Nanobody designs against a bacterial methylated-DNA–[protein]-cysteine S-methyltransferase

Target sequence: MVSYQRIYRVVRRIPQGRVATYGQVASLAGLAGHARQVGYALHALPDGTIVPWHRVVNAAGRISARATPGGDLVQRLLLEREGIRLDARGRVSLDQVRWKPRARVGAG

Starting nanobody (VHH): EVQLVESGGGLVQAGGSLRLSCAASGSISRIIAMGWYRQAPGKQRVVVASITSDGSTYYSNSVKGRFTISRDNAKNTVYLQMNSLKPEDTAVYYCWLMKSPNRYYWGQGTQVTVSS

In silico complex, binder last:
Amino acid sequence: MVSYQRIYRVVRRIPQGRVATYGQVASLAGLAGHARQVGYALHALPDGTIVPWHRVVNAAGRISARATPGGDLVQRLLLEREGIRLDARGRVSLDQVRWKPRARVGAG
Amino acid sequence: EVQLVESGGGLVQAGGSLRLSCAASGSISRIIAMGWYRQAPGKQRVVVASITSDGSTYYSNSVKGRFTISRDNAKNTVYLQMNSLKPEDTAVYYCWLMKSPNRYYWGQGTQVTVSS
């Protein structure tokens, strides 16, 4: 469960109006190459969580497809409330809304 | 630990109206969203409408302008007002409730039949 807390800490850092991919969250949590762990951690979130899980999308910028009817529309509504546009297939423009948590520090 | 009971379905002529209700009970604090989906015979289930806890709503294109979703927090009840009903609206309508990204509940459904 220590890795779940690292994941939640990263997800809490995603600003309103921005998204991160599962792989990006994994990398920032010290779990590079383990994007599946991000999925498991978000699955384990308790009822009424304040962790902004809706800001996590797949590598194509697509919101999660769920077996439960309406679950993907809730994520869409939450993102749209933050000013993020999604196409009909539930994709965001990653080049426009992807979170860039810090500028790369140059040598020196 | 959450139960959803739909009511208000029935038989109605085209152009008519029905109001569906969905009463939630059990562990219903901190709900993220509620909504409706429907399934017509031989077809896949489709989302009809949803409402988030802060009142944001969504409607599918086939019902926009004819159906209104609303919520009464005091009664823990969500409503679907269905106006200008068409035979294509004939389906079993299911209420659903979302408490977390992976915890959803739904009811047994209520039949809506629209005759021409």

Residues were numbered sequentially along each chain, without an antibody numbering scheme. All structures and binding outcomes here were predicted, and none was measured.

The starting binder lay across a target helix bearing Leu73, Val74, Leu77 and Arg81, which it met mainly with CDR2, helped by Ala33 of CDR1. Its CDR3 reached the target's His43, Trp53 and the loops carrying Asp47 and Thr68, while framework residues rested against target Pro69. Binder Asp54 formed a salt bridge with Arg81, and binder Lys99 and Arg103 each formed one with Asp47. All swaps below were in the binder.

Candidate 1. Tyr58→Trp/Tyr104→His. Tyr58 in CDR2 had rested on the target's Leu73 and Leu77, and Tyr104 in CDR3 on its Thr68 and Gly71. The modelled interaction got stronger, and this became the running best. Trp58 covered the same leucines, His104 kept only Thr68, and binder Tyr37 gained a hydrogen bond to the target's Pro69 backbone. The broader indole may have buried the leucines better, though either swap could have been responsible.

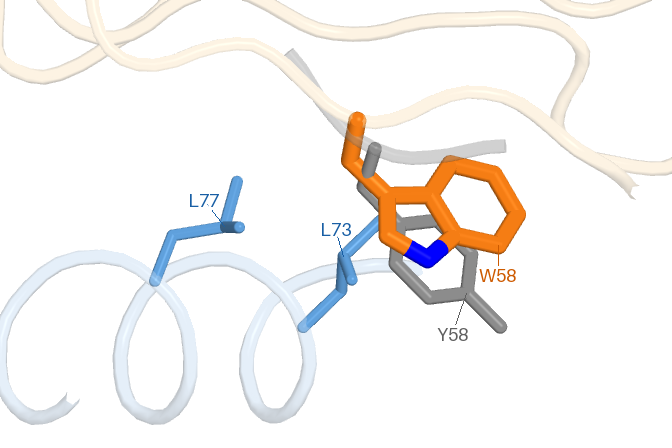
Tyr58→Trp beside target Leu73 and Leu77, with the old side chain gray, the new one orange and target residues blue. In every panel, a dashed line is a polar contact in that particular model; a bond that most other predictions lack is treated as absent in the text.

Candidate 2. Asp54→Ala. This CDR2 aspartate had been salt-bridged to the target's Arg81. Computed binding went up sharply, and the swap was carried forward. Ala54 still touched Arg81, without the charge pairing. The bridge may not have repaid the cost of stripping water from a carboxylate, a cost that a methyl group avoids.

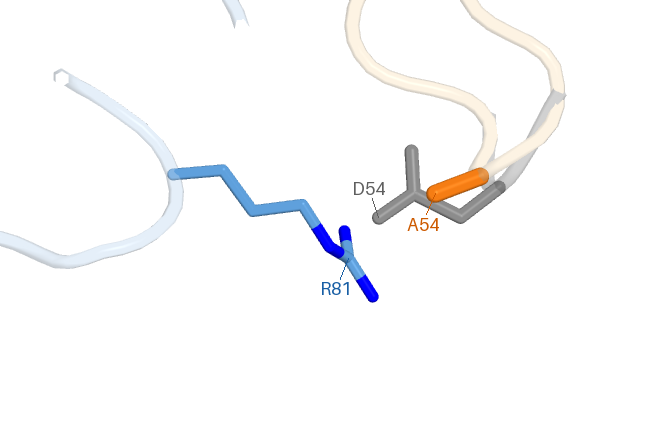
Asp54→Ala with target Arg81.

Candidate 3. Ser56→Thr. Ser56 in CDR2 had only grazed the target's Leu77 and Arg81. The swap was expected to reduce affinity and was dropped. Threonine made the same marginal contacts, which left the decline unexplained.

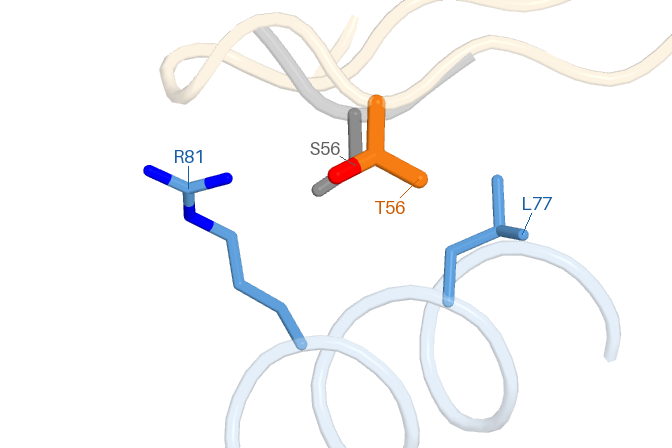
Ser56→Thr with target Leu77 and Arg81.

Candidate 4. Ala54→Asp/Asn102→Ser. Ala54 had lain against target Arg81, while Asn102 in CDR3 had hydrogen-bonded to both the side chain and backbone of target His43. Computed binding went down, and the running best stood. Asp54 restored the salt bridge, and Ser102 kept the backbone bond but lost the other. Given candidate 2, the returning aspartate was the likelier cause.

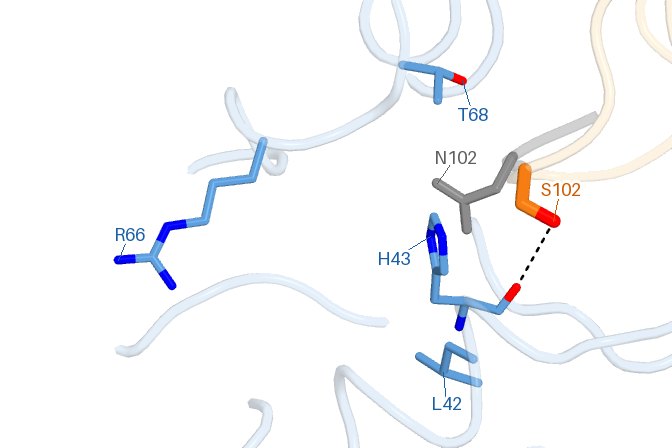
Asn102→Ser among target Leu42, His43, Arg66 and Thr68.

Candidate 5. Pro101→Ile/His104→Phe. In CDR3, Pro101 had sat against the target's Trp53, and His104 against its Thr68. The modelled interaction became much weaker, so neither swap was kept. Ile101 reached further, adding Leu42, His43 and Arg66, and Phe104 stayed on Thr68, but binder Tyr37 lost a hydrogen bond to the target's Gly70 backbone. A branched side chain at 101 or a nonpolar ring at 104 may have fitted poorly despite the wider contact.

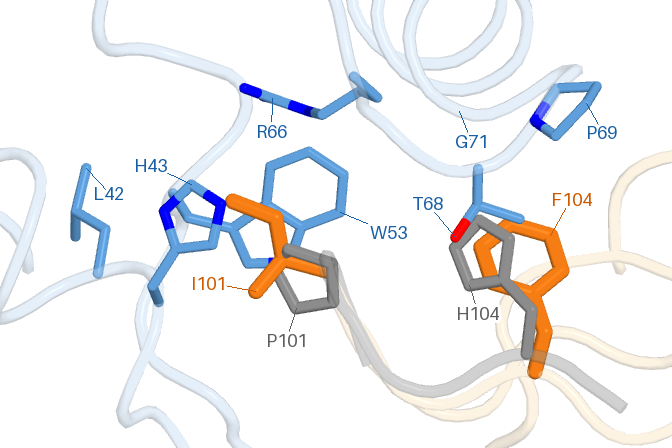
Pro101→Ile and His104→Phe with target Leu42, His43, Trp53 and Thr68.

Candidate 6. Pro101→Tyr/Arg103→Ser. Pro101 had touched target Trp53, and Arg103, also in CDR3, had paired with target Asp47. Together the swaps were expected to enhance affinity, giving a new running best. Tyr101 spread across Leu42, His43, Trp53, Ala65 and Ala67. Ser103 scarcely met the target, but binder Ser100 now hydrogen-bonded to Asp47, while Tyr37 lost its hold on Pro69 and Gly70. The aromatic ring plausibly filled a largely nonpolar recess, although its effect was not separated from that of removing the arginine.

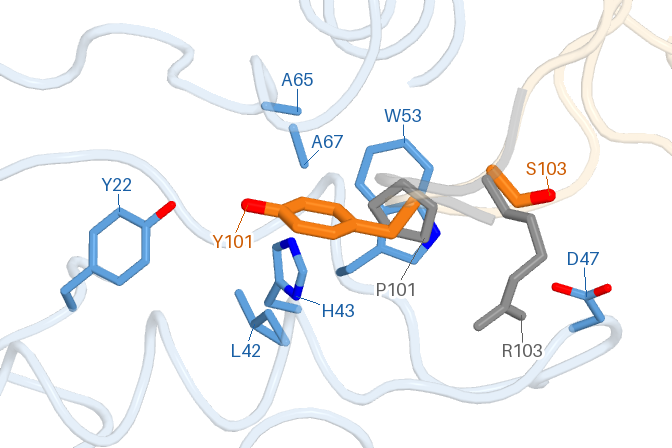
Pro101→Tyr and Arg103→Ser with target Leu42, His43, Asp47, Trp53, Ala65 and Ala67.

Candidate 7. Trp58→Phe/His104→Phe. Trp58 had covered the target's Leu73 and Leu77, and His104 had by now gained contact with its Pro69 and a hydrogen bond to its Thr68. Computed binding fell steeply, and the pair was discarded. Phe58 retained both leucines, but Phe104 kept only nonpolar contact with Thr68. Phenylalanine's ring cannot supply that hydrogen bond, and its appearance at 104 in candidate 5 added to the suspicion, though the smaller ring at 58 may also have mattered.

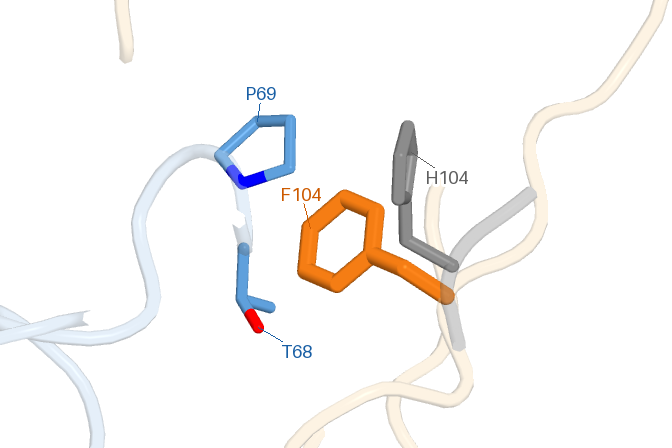
His104→Phe with target Thr68 and Pro69.

Candidate 8. Met98→Arg/Asn102→Phe. Met98 in CDR3 had nestled among the target's Trp53, Thr68, Gly71 and Val74, and Asn102 had bonded to its His43 backbone. The modelled interaction weakened greatly, leaving the running best unchanged. No reliable binding position emerged, so new contacts could not be read. Burying a charge at 98 and losing a polar side chain at 102 were both plausible causes.

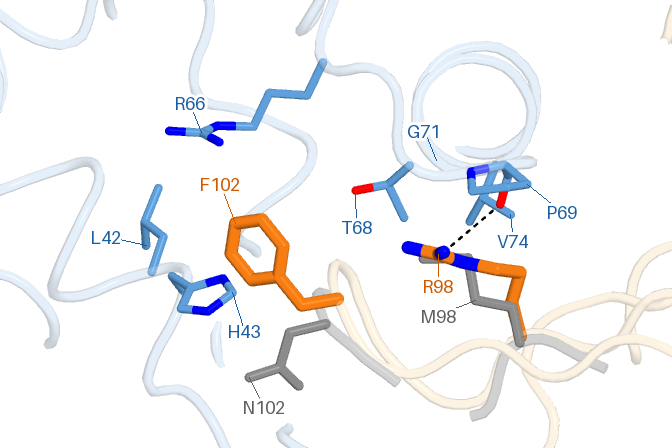
Met98→Arg and Asn102→Phe with target His43, Thr68, Gly71 and Val74.

Candidate 9. Trp58→His/Met98→Val. Trp58 had lain over the target's two leucines, and Met98 between its Trp53 and Val74. These swaps were expected to reduce affinity substantially and were not retained. The binder could not be placed with confidence. Histidine is smaller and more polar than tryptophan, and valine is shorter than methionine, so either might have left nonpolar surface uncovered.

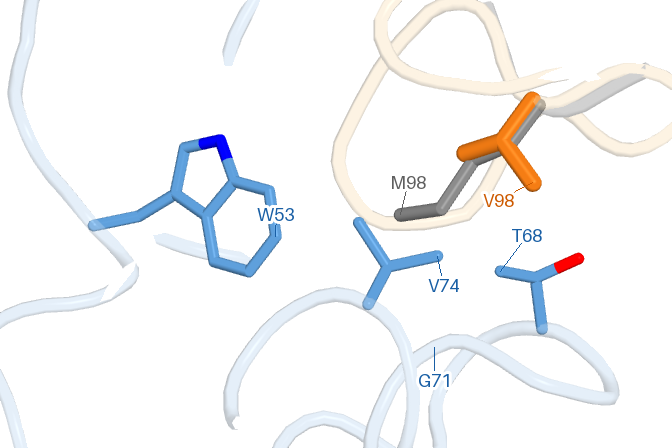
Met98→Val, laid onto the earlier design's pose, with target Trp53, Thr68, Gly71 and Val74.

Candidate 10. Ser56→Pro/Lys99→Asn/Ser100→Tyr/Ser103→Asn. Lys99 and Ser100 in CDR3 had both contacted target Asp47, the serine through a hydrogen bond, while Ser56 and Ser103 had merely brushed the target. Computed binding dropped a long way, and all four swaps were set aside. The docking was uncertain. Disturbing both partners of Asp47 was one possible reason, and proline's constraint on the CDR2 backbone another.

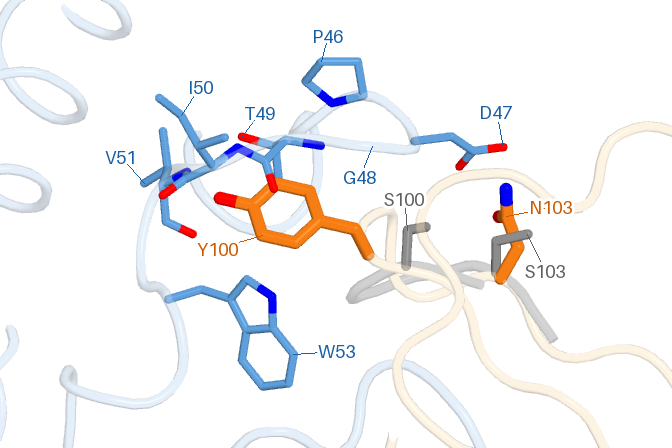
Ser100→Tyr and Ser103→Asn, laid onto the earlier design's pose, with target Pro46, Asp47, Gly48 and Trp53.

Candidate 11. Tyr101→Gln. The tyrosine had filled the space lined by the target's Leu42, His43, Trp53, Ala65 and Ala67. The modelled interaction got weaker, so tyrosine stayed. Gln101 kept Trp53 and made hydrogen bonds to Arg66 and the Leu42 backbone, plus one from its own backbone to Thr68, but gave up the other packing. This single swap suggested that broad ring contact was worth more here than added polar bonds.

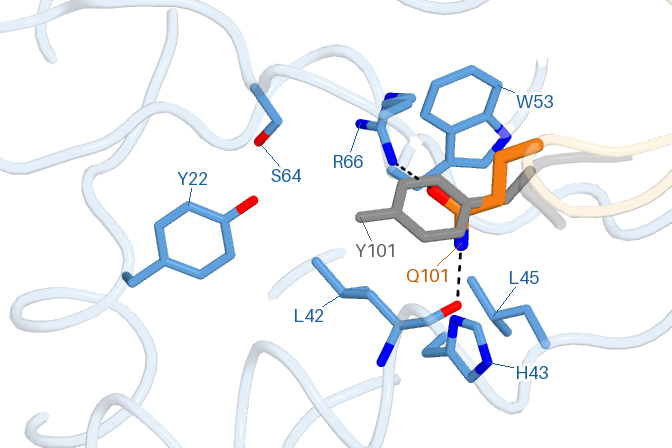
Tyr101→Gln with target Leu42, His43, Trp53 and Arg66.

Candidate 12. Ser56→Tyr/His104→Tyr. Ser56 had sat at the fringe of target Leu77 and Arg81, and His104 had met target Thr68 and Pro69. A large loss of affinity was predicted, and the running best held. No dependable complex was obtained. Either larger ring could have crowded the interface, but the starting design had docked with Tyr104, so that residue was not prohibitive in every setting.

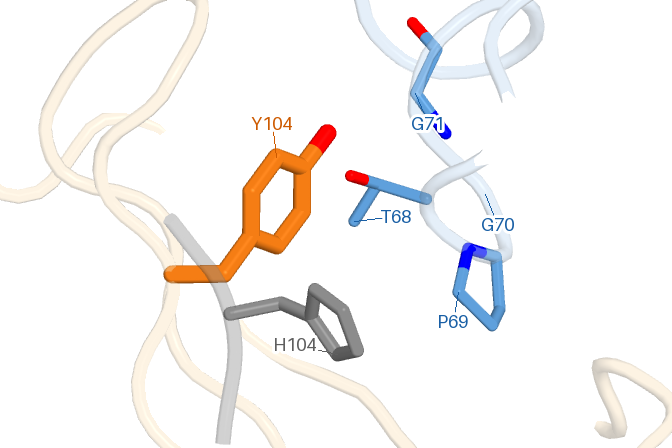
His104→Tyr with target Thr68, Pro69, Gly70 and Gly71.

Candidate 13. Ala54→Leu/Asn102→Phe. Ala54 had touched target Arg81 and bonded to it through its own backbone, and Asn102 had bonded to the target's His43 backbone. Computed binding went far down, and neither swap survived. As in candidate 8, a design with Phe102 found no settled position, hinting that a bulky ring did not suit that site. Leucine might also have crowded Arg81.

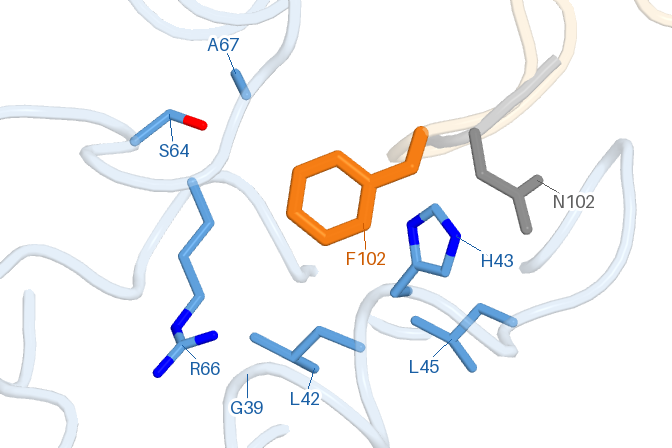
Asn102→Phe with target Leu42, His43, Arg66 and Ala67.

Candidate 14. Arg30→Phe/Ile32→Gly/Ala33→Pro/Ser100→Tyr. In CDR1, Arg30 had bonded to the target's Gly48 backbone, Ile32 had touched its Trp53, and Ala33 its Val74. Ser100 had bonded to target Asp47. The modelled interaction was far weaker, and the set was abandoned. The binder's placement was unreliable. Adjacent glycine and proline could have reshaped CDR1, and Tyr100, shared with candidate 10, was also suspect.

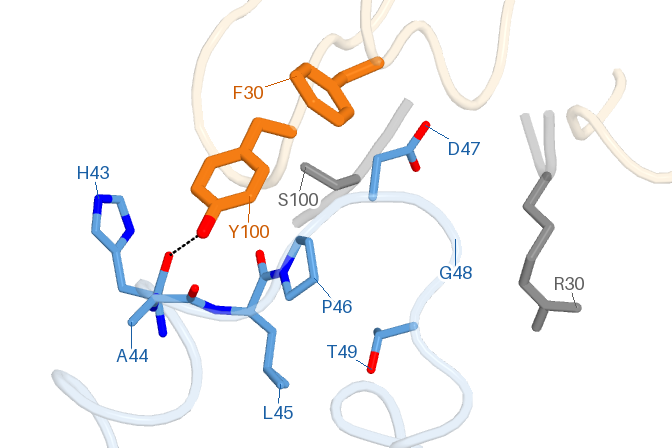
Ser100→Tyr and Arg30→Phe with target Pro46, Asp47, Gly48 and Thr49.

Candidate 15. Lys99→Asp. The lysine had rested against target Asp47. This swap alone was expected to reduce affinity severely and was not adopted. The prediction gave no trustworthy arrangement of the two chains. Replacing a positive side chain with a negative one beside Asp47 probably turned attraction into repulsion.

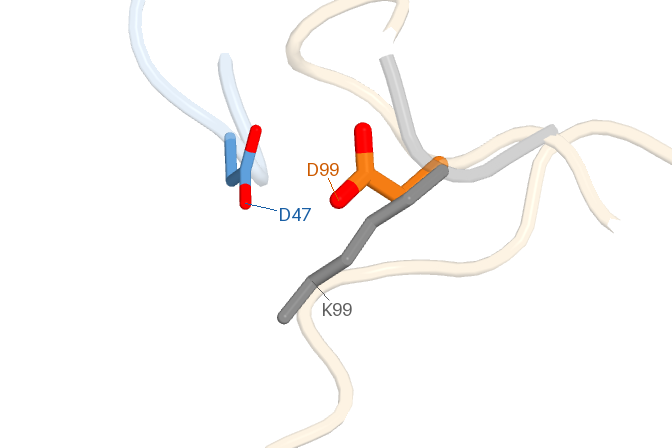
Lys99→Asp, laid onto the earlier design's pose, with target Asp47.

Candidate 16. Ile28→Val/Arg30→Asn/Thr52→Ile/Asn102→Ser. Ile28 in CDR1 had made no steady contact, Arg30 and Asn102 had bonded to the target backbone at Gly48 and His43 respectively, and Thr52 in CDR2 had touched target Leu77. Computed binding went up, and all four swaps entered the running best. Val28 remained clear of the target, and Asn30 touched Gly48 without the hydrogen bond. Ile52 reached both Leu77 and Leu78, while Ser102 kept the backbone bond and also lay against His43. Better coverage of the leucines was a reasonable explanation, but no swap was isolated.

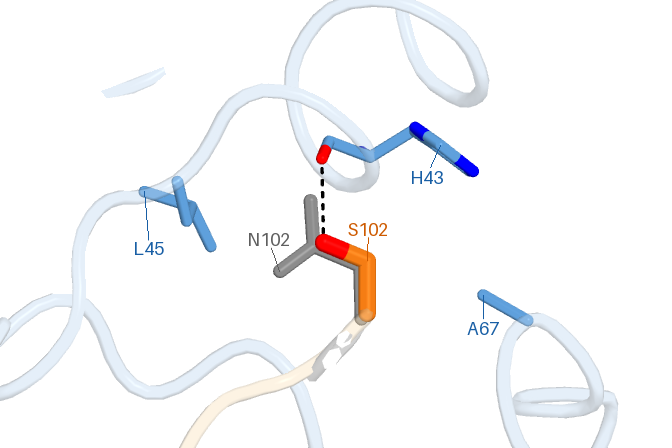
Asn102→Ser with target His43, Leu45 and Ala67.

Candidate 16 was the best design overall, combining its swaps with those of candidates 1, 2 and 6. Its interface was confidently modelled, and its predicted binding was far stronger than that of the start.

Final nanobody: EVQLVESGGGLVQAGGSLRLSCAASGSVSNIIAMGWYRQAPGKQRVVVASIISAGSTWYSNSVKGRFTISRDNAKNTVYLQMNSLKPEDTAVYYCWLMKSYSSHYWGQGTQVTVSS

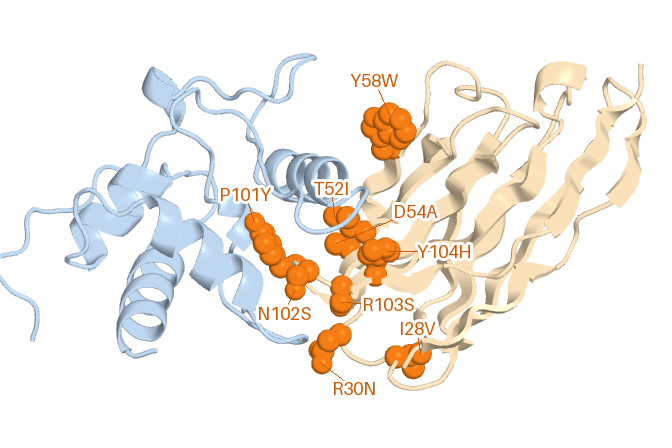
The final complex, with the target pale blue, the binder pale orange and side chains that differ from the start as orange spheres.

For this target, the predictions favored broad nonpolar coverage in two places. Binder Trp58 and Ile52 covered the helix leucines 73, 77 and 78, while Met98 and the aromatic Tyr101 flanked target Trp53, with Ile32, Ala33 and Trp96 adding contact on Trp53 or Val74. Around these, the favored designs had a small, uncharged residue at 54 against Arg81, a positive Lys99 and a small Ser100 at Asp47, a compact polar residue at 102 for the His43 backbone, and His104 bonded to Thr68.

Single swaps argued against aspartate at 54 or 99, threonine at 56 and glutamine at 101. Combined swaps cautioned, less directly, against smaller rings at 58, a charged or shorter side chain at 98, and large aromatics at 100, 102 or 104. An extra salt bridge or hydrogen bond did not by itself ensure stronger predicted binding.